Biochemist: A tryptophan sits on a helix beside an exposed strand in our target, a universal stress protein from Thermodesulfobacterium geofontis.

The target sequence is: MIGKATSPVTVVPAEASLILEKVLLATDGSVYSQKASLWAIGFCQKLGNILLVLSVAKTENGVSFAEECVKSAEEKAKNQGVKTESLILKGEPFEKILETSSQKGIDLIVMGCKGKTGIEKILMGSLTERVIEDSKASVVVLK

The starting minibinder is: SIRYAFTVNYRGHTVSIRLVVRETEHKVIITGELRDDGRVQEIMIAFNKREGENALDVQRRRRQATIFMLTQGIELLLQ

Predicted structure:
């Protein structure tokens, strides 16, 4: 089996079809978002992109935790040589993710997803599904 | 939706892949489940269709997005 493992696994630049230059990581600090954080950092490291890190607190009580989420992602990114810009916002997460994406011209939103196992199941009413539905940016979800 | 099931060989691993492709008026959503020896990685990408984009252009971009998603999913699976 000559060459079968080398060509299909090369990352294809999305210059004409997928624009992936400005990357937003939406993180809530859960185990579901930790894999997304590591992926986004690694992706930006490979392409030399700056990673925008966003955490949204629904209320003032959640701001300290949101700060910890951003700080954790910043430290991991720094350890990989990835420059970050960070935001902590208050409000409904899906609204703030979409607003930030639009205002910052985000090409790719990266997020984790809590949900049932299996690719045939549709996540209804979840933050992830709402972001996918309304986002003009491409969205990558890791579970 | 359209469903695919196949395998790829990568660095001595045989990775089992299931894909579900959903296409709406405005979006293409590709969900992948990748398996190797009990390990599982799920990954999804969604992108917007461009206004006035013909079916061939959408198909080309879908192919590129699928290759991207699978490459990233395999790398995560085998870490």
């Amino acid at each position: 089996m000559i060459g079968k493992a080398t060509s299909p696994v090369t990352v294809v630049p999305a210059e004409a079809s997928l624009i992936l230059e400005k990357v937003l990581l939406a993180t809530d600090g859960s185990v579901y978002s930790q894999k997304a954080s590591l992926w986004a950092i690694g992706f930006c490291q490979k392409l030399g992109n700056i990673l925008l890190v966003l955490s949204v607190a629904k209320t003032e009580n959640g701001v300290s935790f949101a700060e910890e989420c951003v700080k954790s992602a910043e430290e991991k990114a720094k350890n990989q040589g990835v420059k970050t810009e960070s935001l902590i916002l208050k409000g409904e997460p899906f609204e703030k993710i979409l607003e930030t994406s639009s205002q910052k011209g985000i090409d790719l939103i990266v997020m984790g997803c809590k949900g049932k196992t299996g690719i045939e199941k549709i996540l209804m009413g979840s933050l992830t599904e709402r972001v996918i539905e309304d986002s003009k940016a491409s969205v990558v979800v890791l579970k | 939706s359209i469903r695919y099931a196949f395998t790829v060989n990568y660095r001595g691993h045989t990775v089992s892949i299931r894909l579900v492709v959903r296409e709406t008026e405005h979006k293409v959503i590709i969900t992948g489940e990748l398996r190797d020896d009990g390990r599982v990685q799920e990954i999804m990408i969604a992108f917007n269709k461009r206004e006035g984009e013909n079916a061939l252009d959408v198909q080309r971009r879908r192919r590129q997005a699928t290759i991207f998603m699978l490459t990233q999913g395999i790398e995560l699976l085998l870490q």

How do they meet?

Structural biologist: The binder's fourth strand pairs with target V139 to K143, and its helix covers that tryptophan, W39. All structures and binding outcomes here come from computation, not measurement. Mutations alter the binder, their contact partners belong to the target, and the parent is the best design so far.

Biochemist: What about Y10V/K27E/F68W? Y10 touches target V9, K27 hydrogen-bonds to the I132 and S135 backbone, and F68 meets L20, W39 and F43.

Structural biologist: Predicted affinity decreases sharply, with no reliable placement of the binder. Glutamate probably suits backbone carbonyls poorly, though grouped mutations leave the cause uncertain.

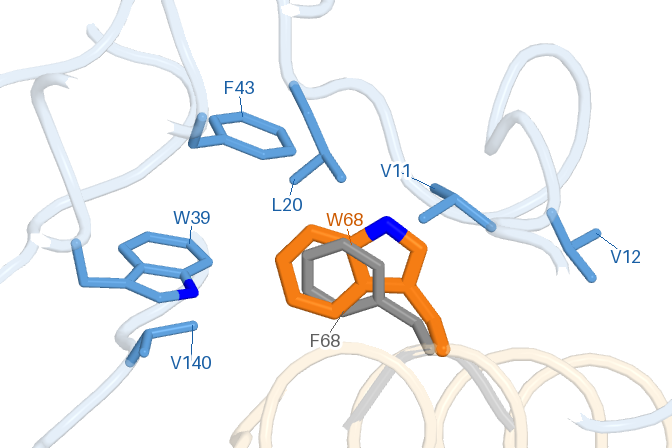
F68W overlaid near target L20, W39 and F43, with the old side chain gray, the new orange and target residues blue. These views use one predicted model apiece and draw its polar contacts as dashes; only those that persist from model to model count as bonds in the text.

Biochemist: And G32I/F47V/Q64I? G32 grazes target I119, F47 contacts L18, and Q64 hydrogen-bonds to S17.

Structural biologist: It is expected to be a much weaker binder, with no settled pose. Isoleucine cannot make glutamine's hydrogen bond, which may contribute.

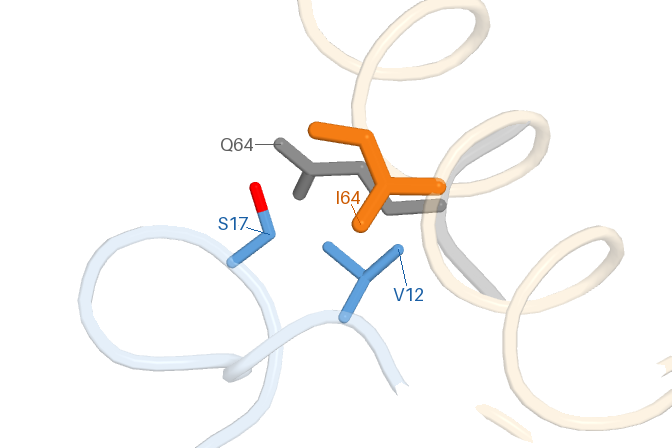
Q64I overlaid near target V12 and S17.

Biochemist: In Y10F/E33F/A46P, Y10 touches target V9, E33 touches I119, and A46 pairs with the V139 backbone.

Structural biologist: Predicted affinity decreases greatly, and the interface is unresolved. Proline lacks an amide hydrogen, so it plausibly disrupts strand pairing.

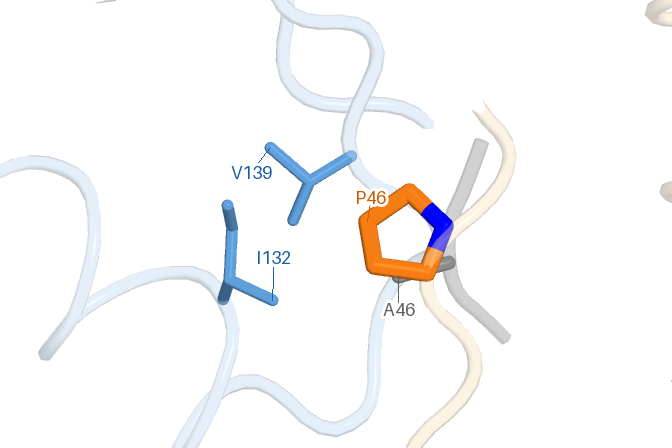
A46P beside target I132 and V139.

Biochemist: K27A/T71L/I74L? K27 bonds to the target backbone, T71 rests against V11, and I74 brushes V9.

Structural biologist: A far weaker binder is expected, without dependable docking. Alanine cannot supply lysine's hydrogen bonds, one possible cost.

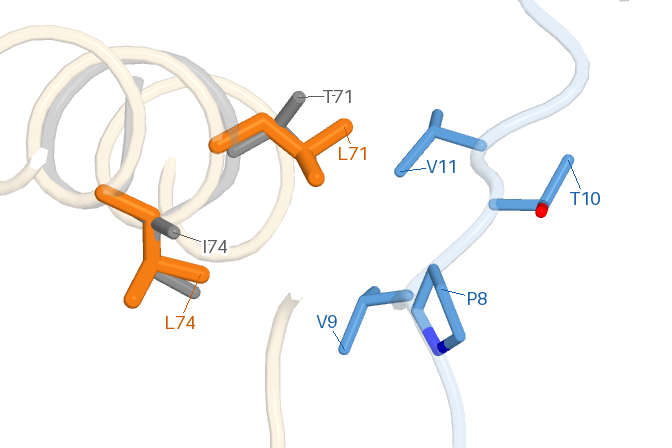
T71L and I74L near target V9 and V11.

Biochemist: Take I43K/N48Y/T71N. I43 contacts target L142, N48 hydrogen-bonds to the S135 and K136 backbone, and T71 meets V11.

Structural biologist: Predicted affinity decreases steeply, leaving the pose uncertain. Lysine may be unwelcome against leucine, and tyrosine may overshoot asparagine's partners.

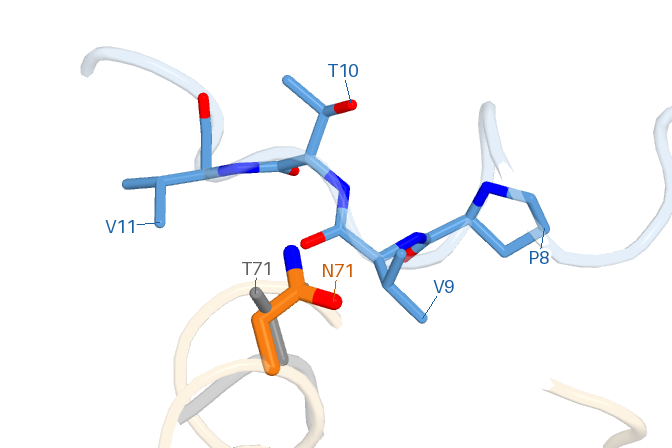
T71N overlaid near target V9 and V11.

Biochemist: How does K27R/R50S/E75R fare? K27 bonds to the target backbone, R50 skims S17, and E75 forms a salt bridge with K46.

Structural biologist: We expect a much weaker binder, with no credible complex. Arginine facing target K46 could turn attraction into repulsion.

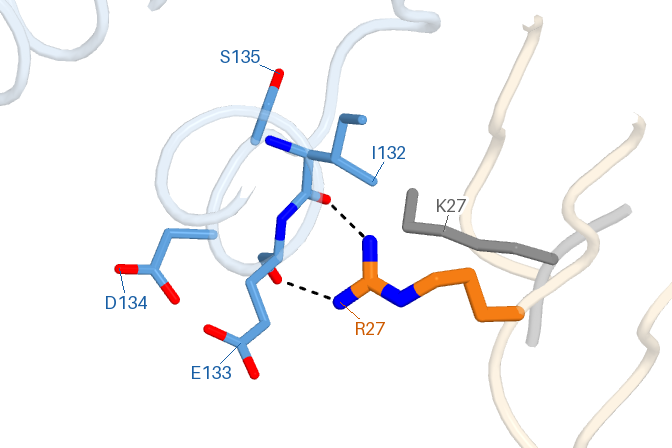
K27R beside target I132 to S135.

Biochemist: V20I/E42L/M44Q? V20 touches target I119. E42 bonds to G118 and salt-bridges K143, while M44 contacts I132 and V141. Both also pair with the target strand.

Structural biologist: Predicted affinity decreases heavily, and no pose is trustworthy. This combination gives up a salt bridge and a hydrophobic side chain, but the contacts don't identify the cause.

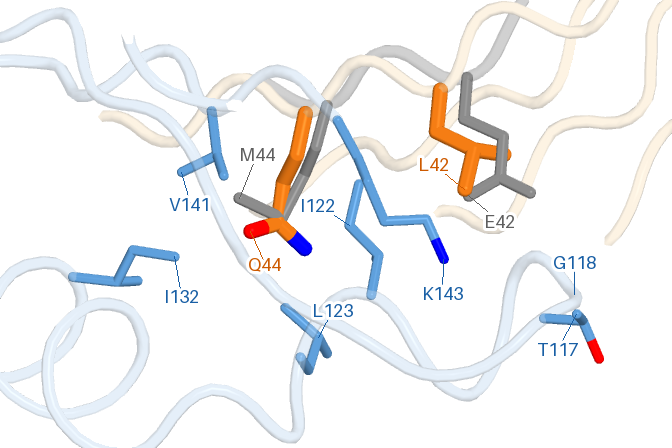
M44Q and E42L near target I132, V141 and K143.

Biochemist: Consider Q41K/I45T/A46G. Q41 hydrogen-bonds to target K35, I45 lies against V140, and A46 pairs with V139.

Structural biologist: This is expected to be a far weaker binder, its placement unclear. The two lysines may repel, and glycine may loosen the strand.

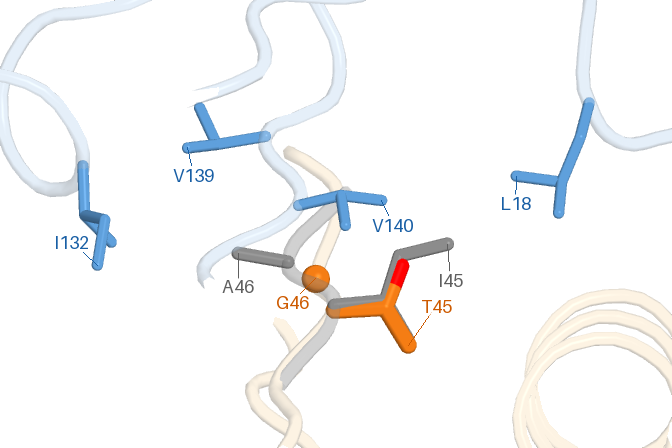
A46G and I45T overlaid near target V139 and V140.

Biochemist: And M44Q/A65N/F68D? M44 contacts target I132 and V141, A65 grazes L18, and F68 meets L20, W39 and F43.

Structural biologist: Predicted affinity increases greatly, making this the parent. Q44 keeps the backbone bond to V141, N65 has no steady partner, and D68 touches only F43. The binder shifts: I43 gains target W39 and V140, and A46 gains I132, while R3 loses its E120 salt bridge and V20 and T31 leave I119.

Removing the phenylalanine ring may let the strand settle closer to W39, though no mutation is isolated. M44Q also appears in a design predicted to be much weaker, so context matters.

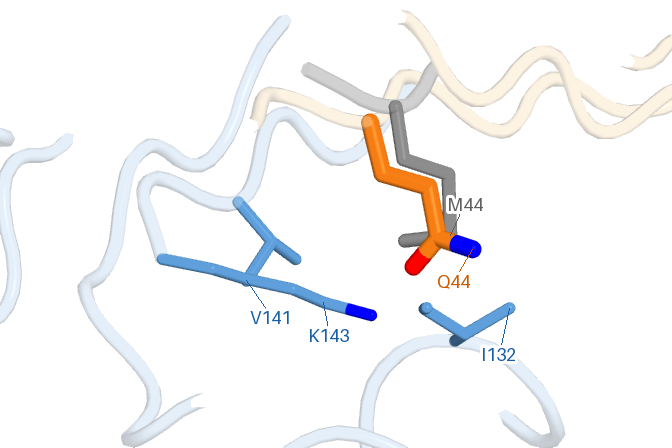
M44Q beside target I132, V141 and K143.

Biochemist: On that parent, K27E/I43D/L76V? K27 bonds to the target's I132 and E133 backbone, I43 contacts W39, V140 and L142, and L76 meets K35, L38 and L142.

Structural biologist: Predicted affinity decreases sharply, with no convincing pose. Burying aspartate in that hydrophobic patch is probably costly.

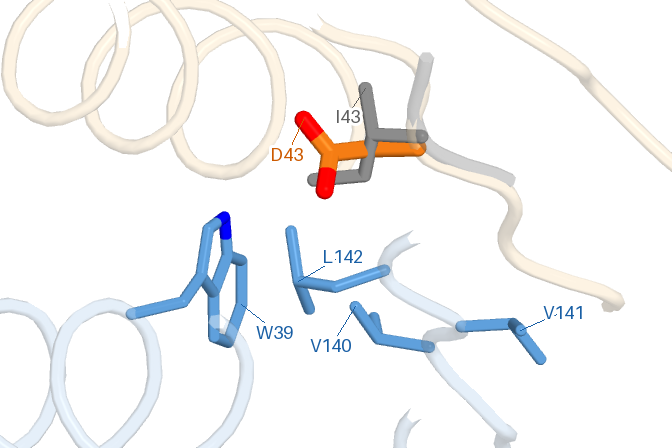
I43D overlaid near target W39, V140 and L142.

Biochemist: K27A/M69A/Q72L? K27 bonds to the target backbone, M69's backbone hydrogen-bonds to W39, and Q72 lies against W39, G42 and F43.

Structural biologist: Expect a much weaker binder, with docking unresolved. Alanines could cost both lysine's hydrogen bonds and methionine's bulk near W39.

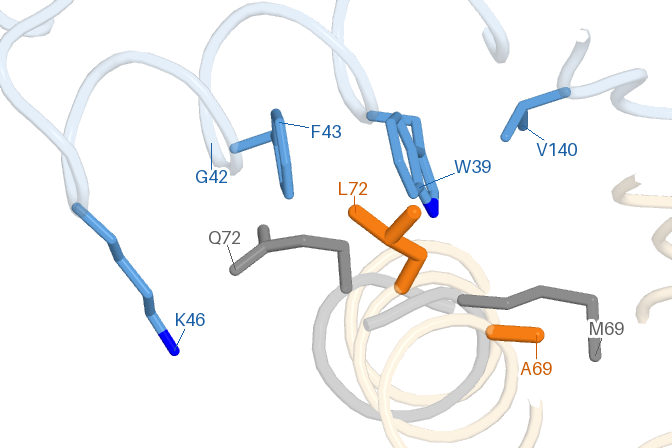
Q72L and M69A overlaid near target W39 and F43.

Biochemist: What of I43V/I45M/Q72K? Both isoleucines touch target V140, and Q72 covers W39, G42 and F43.

Structural biologist: Predicted affinity decreases by a wide margin, without a reliable interface. Even these mild strand substitutions may spoil the fit, or lysine may be repelled by nearby target K46.

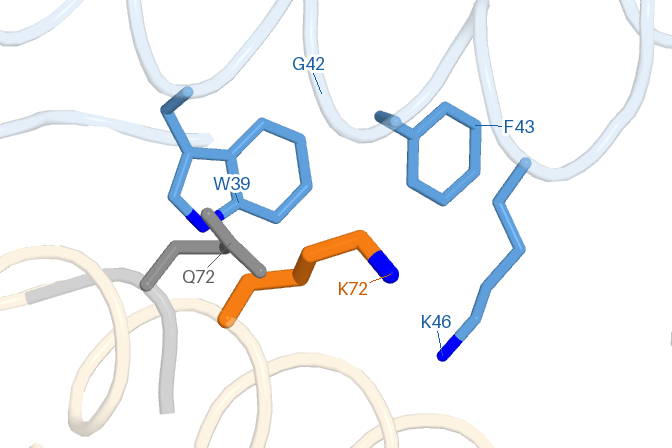
Q72K beside target W39, F43 and K46.

Biochemist: F47T/Q72I/E75M? F47 brushes target S138, Q72 sits against the W39 helix, and E75 now lacks a steady partner.

Structural biologist: A far weaker binder is expected, with no firm placement. Branched isoleucine may fit poorly where flexible glutamine lies.

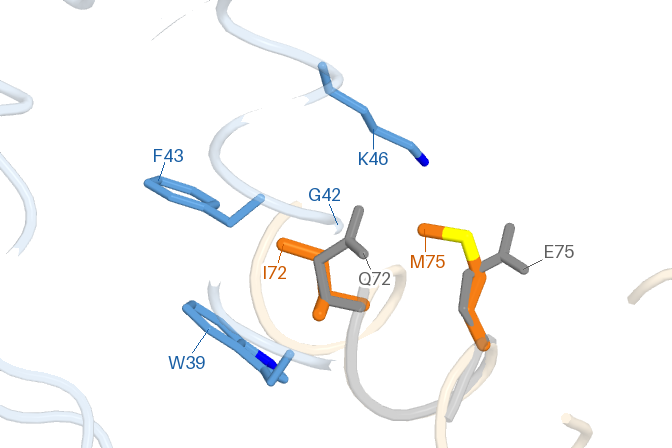
Q72I and E75M overlaid near target W39, F43 and K46.

Biochemist: Then Q41Y/M69E/Q72W? Q41 skims target K35, L142 and K143, while M69 and Q72 both meet W39.

Structural biologist: Predicted affinity decreases steeply, and the pose is doubtful. Tryptophan could crowd the target helix, and glutamate brings charge to an aromatic surface.

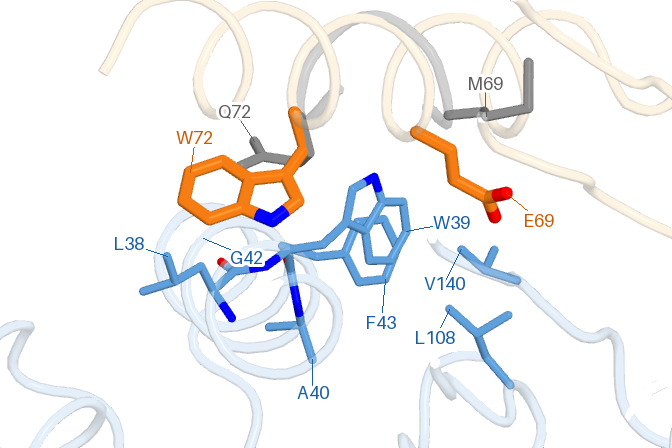
Q72W and M69E overlaid near target W39 and F43.

Biochemist: In K27R/I43H/Q72K, K27 bonds to the target backbone, while I43 and Q72 flank W39.

Structural biologist: It is expected to be a much weaker binder, lacking a dependable pose. Histidine may match the hydrophobic patch poorly, though both accompanying mutations also recur from designs predicted to be weaker.

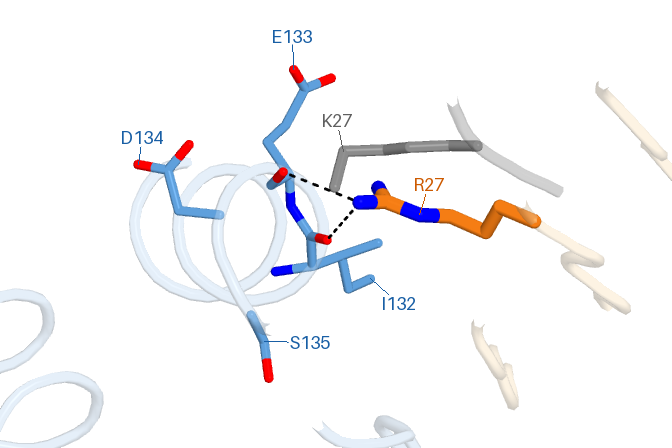
K27R near target I132 and E133.

Biochemist: I45T/A46E/G73D? I45 contacts target V140, A46 touches I132 and pairs with V139, and G73 grazes W39.

Structural biologist: Predicted affinity decreases greatly, and no clear complex emerges. Two acids replacing small residues beside hydrophobic partners probably cost both room and hydration.

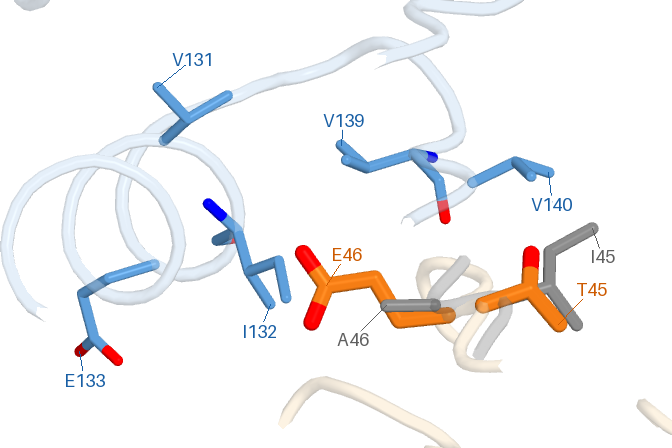
A46E and I45T overlaid near target I132, V139 and V140.

Biochemist: How about Q44A/I45E/L76F? Q44 pairs with target V141, I45 meets V140, and L76 contacts K35, L38 and L142.

Structural biologist: We expect a far weaker binder, its position undetermined. Glutamate is a poor partner for valine, and phenylalanine may overfill leucine's space.

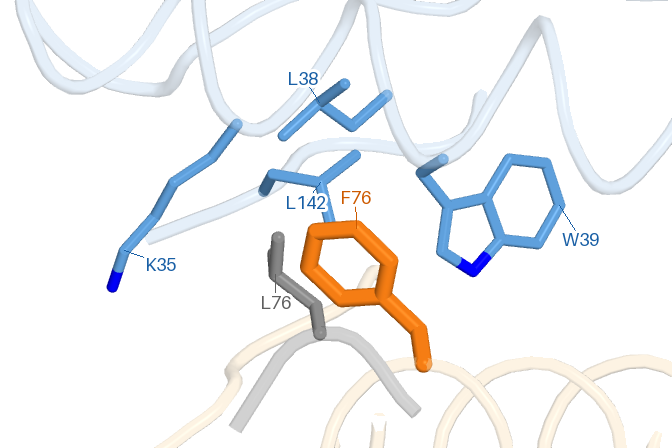
L76F among target K35, L38, W39 and L142.

Biochemist: E42Q/I43K/G73L? E42 pairs with target K143, I43 fills the W39 patch, and G73 brushes W39.

Structural biologist: Predicted affinity decreases heavily, with no believable docking. Lysine again puts charge against hydrophobic residues, and leucine may crowd W39.

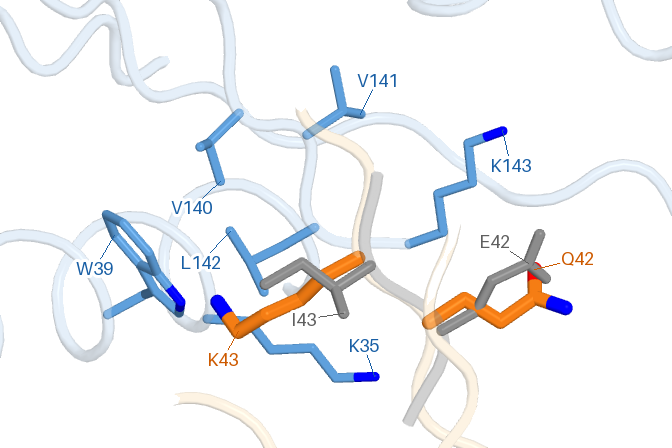
I43K and E42Q overlaid near target W39, V140 and K143.

Biochemist: And H26E/E42L/T66I? H26 and T66 have no steady target contacts, while E42 lies along K143 and pairs with its backbone.

Structural biologist: This is expected to be a stronger binder and becomes the parent. L42 keeps both K143 contacts, while E26 and I66 have no steady partners. The pose shifts: K27 bonds to the target's S135 backbone, F47 settles against S138, and R61 reaches L18. K27's packing against I132 and D68's against F43 disappear.

Leucine may suit lysine's hydrocarbon stem, and this design's parent already lacks the K143 salt bridge that the earlier E42L gives up. Still, the contacts cannot assign credit among the three mutations.

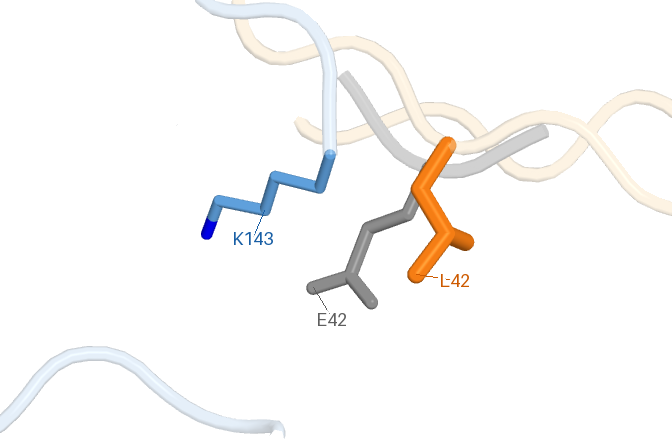
E42L beside target K143.

Biochemist: Which design is best overall?

Structural biologist: That one, carrying M44Q/A65N/F68D and H26E/E42L/T66I. Its interface is confidently modelled, and its predicted affinity is far above the starting design's.

Its sequence is: SIRYAFTVNYRGHTVSIRLVVRETEEKVIITGELRDDGRVQLIQIAFNKREGENALDVQRRRRQNIIDMLTQGIELLLQ

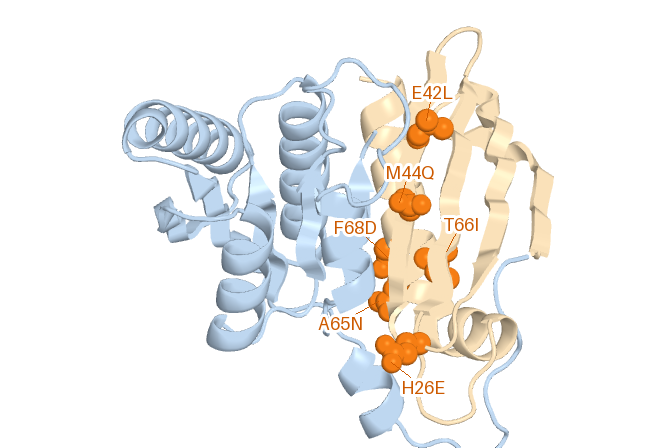
The final complex, target pale blue and binder pale orange, with mutated side chains as orange spheres.

Biochemist: So what does this target want?

Structural biologist: The predictions favor a strand whose backbone at L42, Q44 and A46 pairs with target K143, V141 and V139. Hydrophobic I43 covers target W39, V140 and L142, I45 meets V140, and small A46 fits against I132. K27 and N48 donate hydrogen bonds to the target backbone between I132 and K136.

On the binder's helix, they favor flexible, hydrophobic M69 against target W39, F43, L108 and V140, neutral Q72 along the W39 helix, and aliphatic L76 by L38 and L142. R61, R62 and N65 engage target L18.

They disfavor charge at binder positions 43, 45, 46 and 69, proline or glycine in the pairing strand, added bulk at 73, and replacing K27 or Q72. Because every design combines mutations, these preferences remain inferences.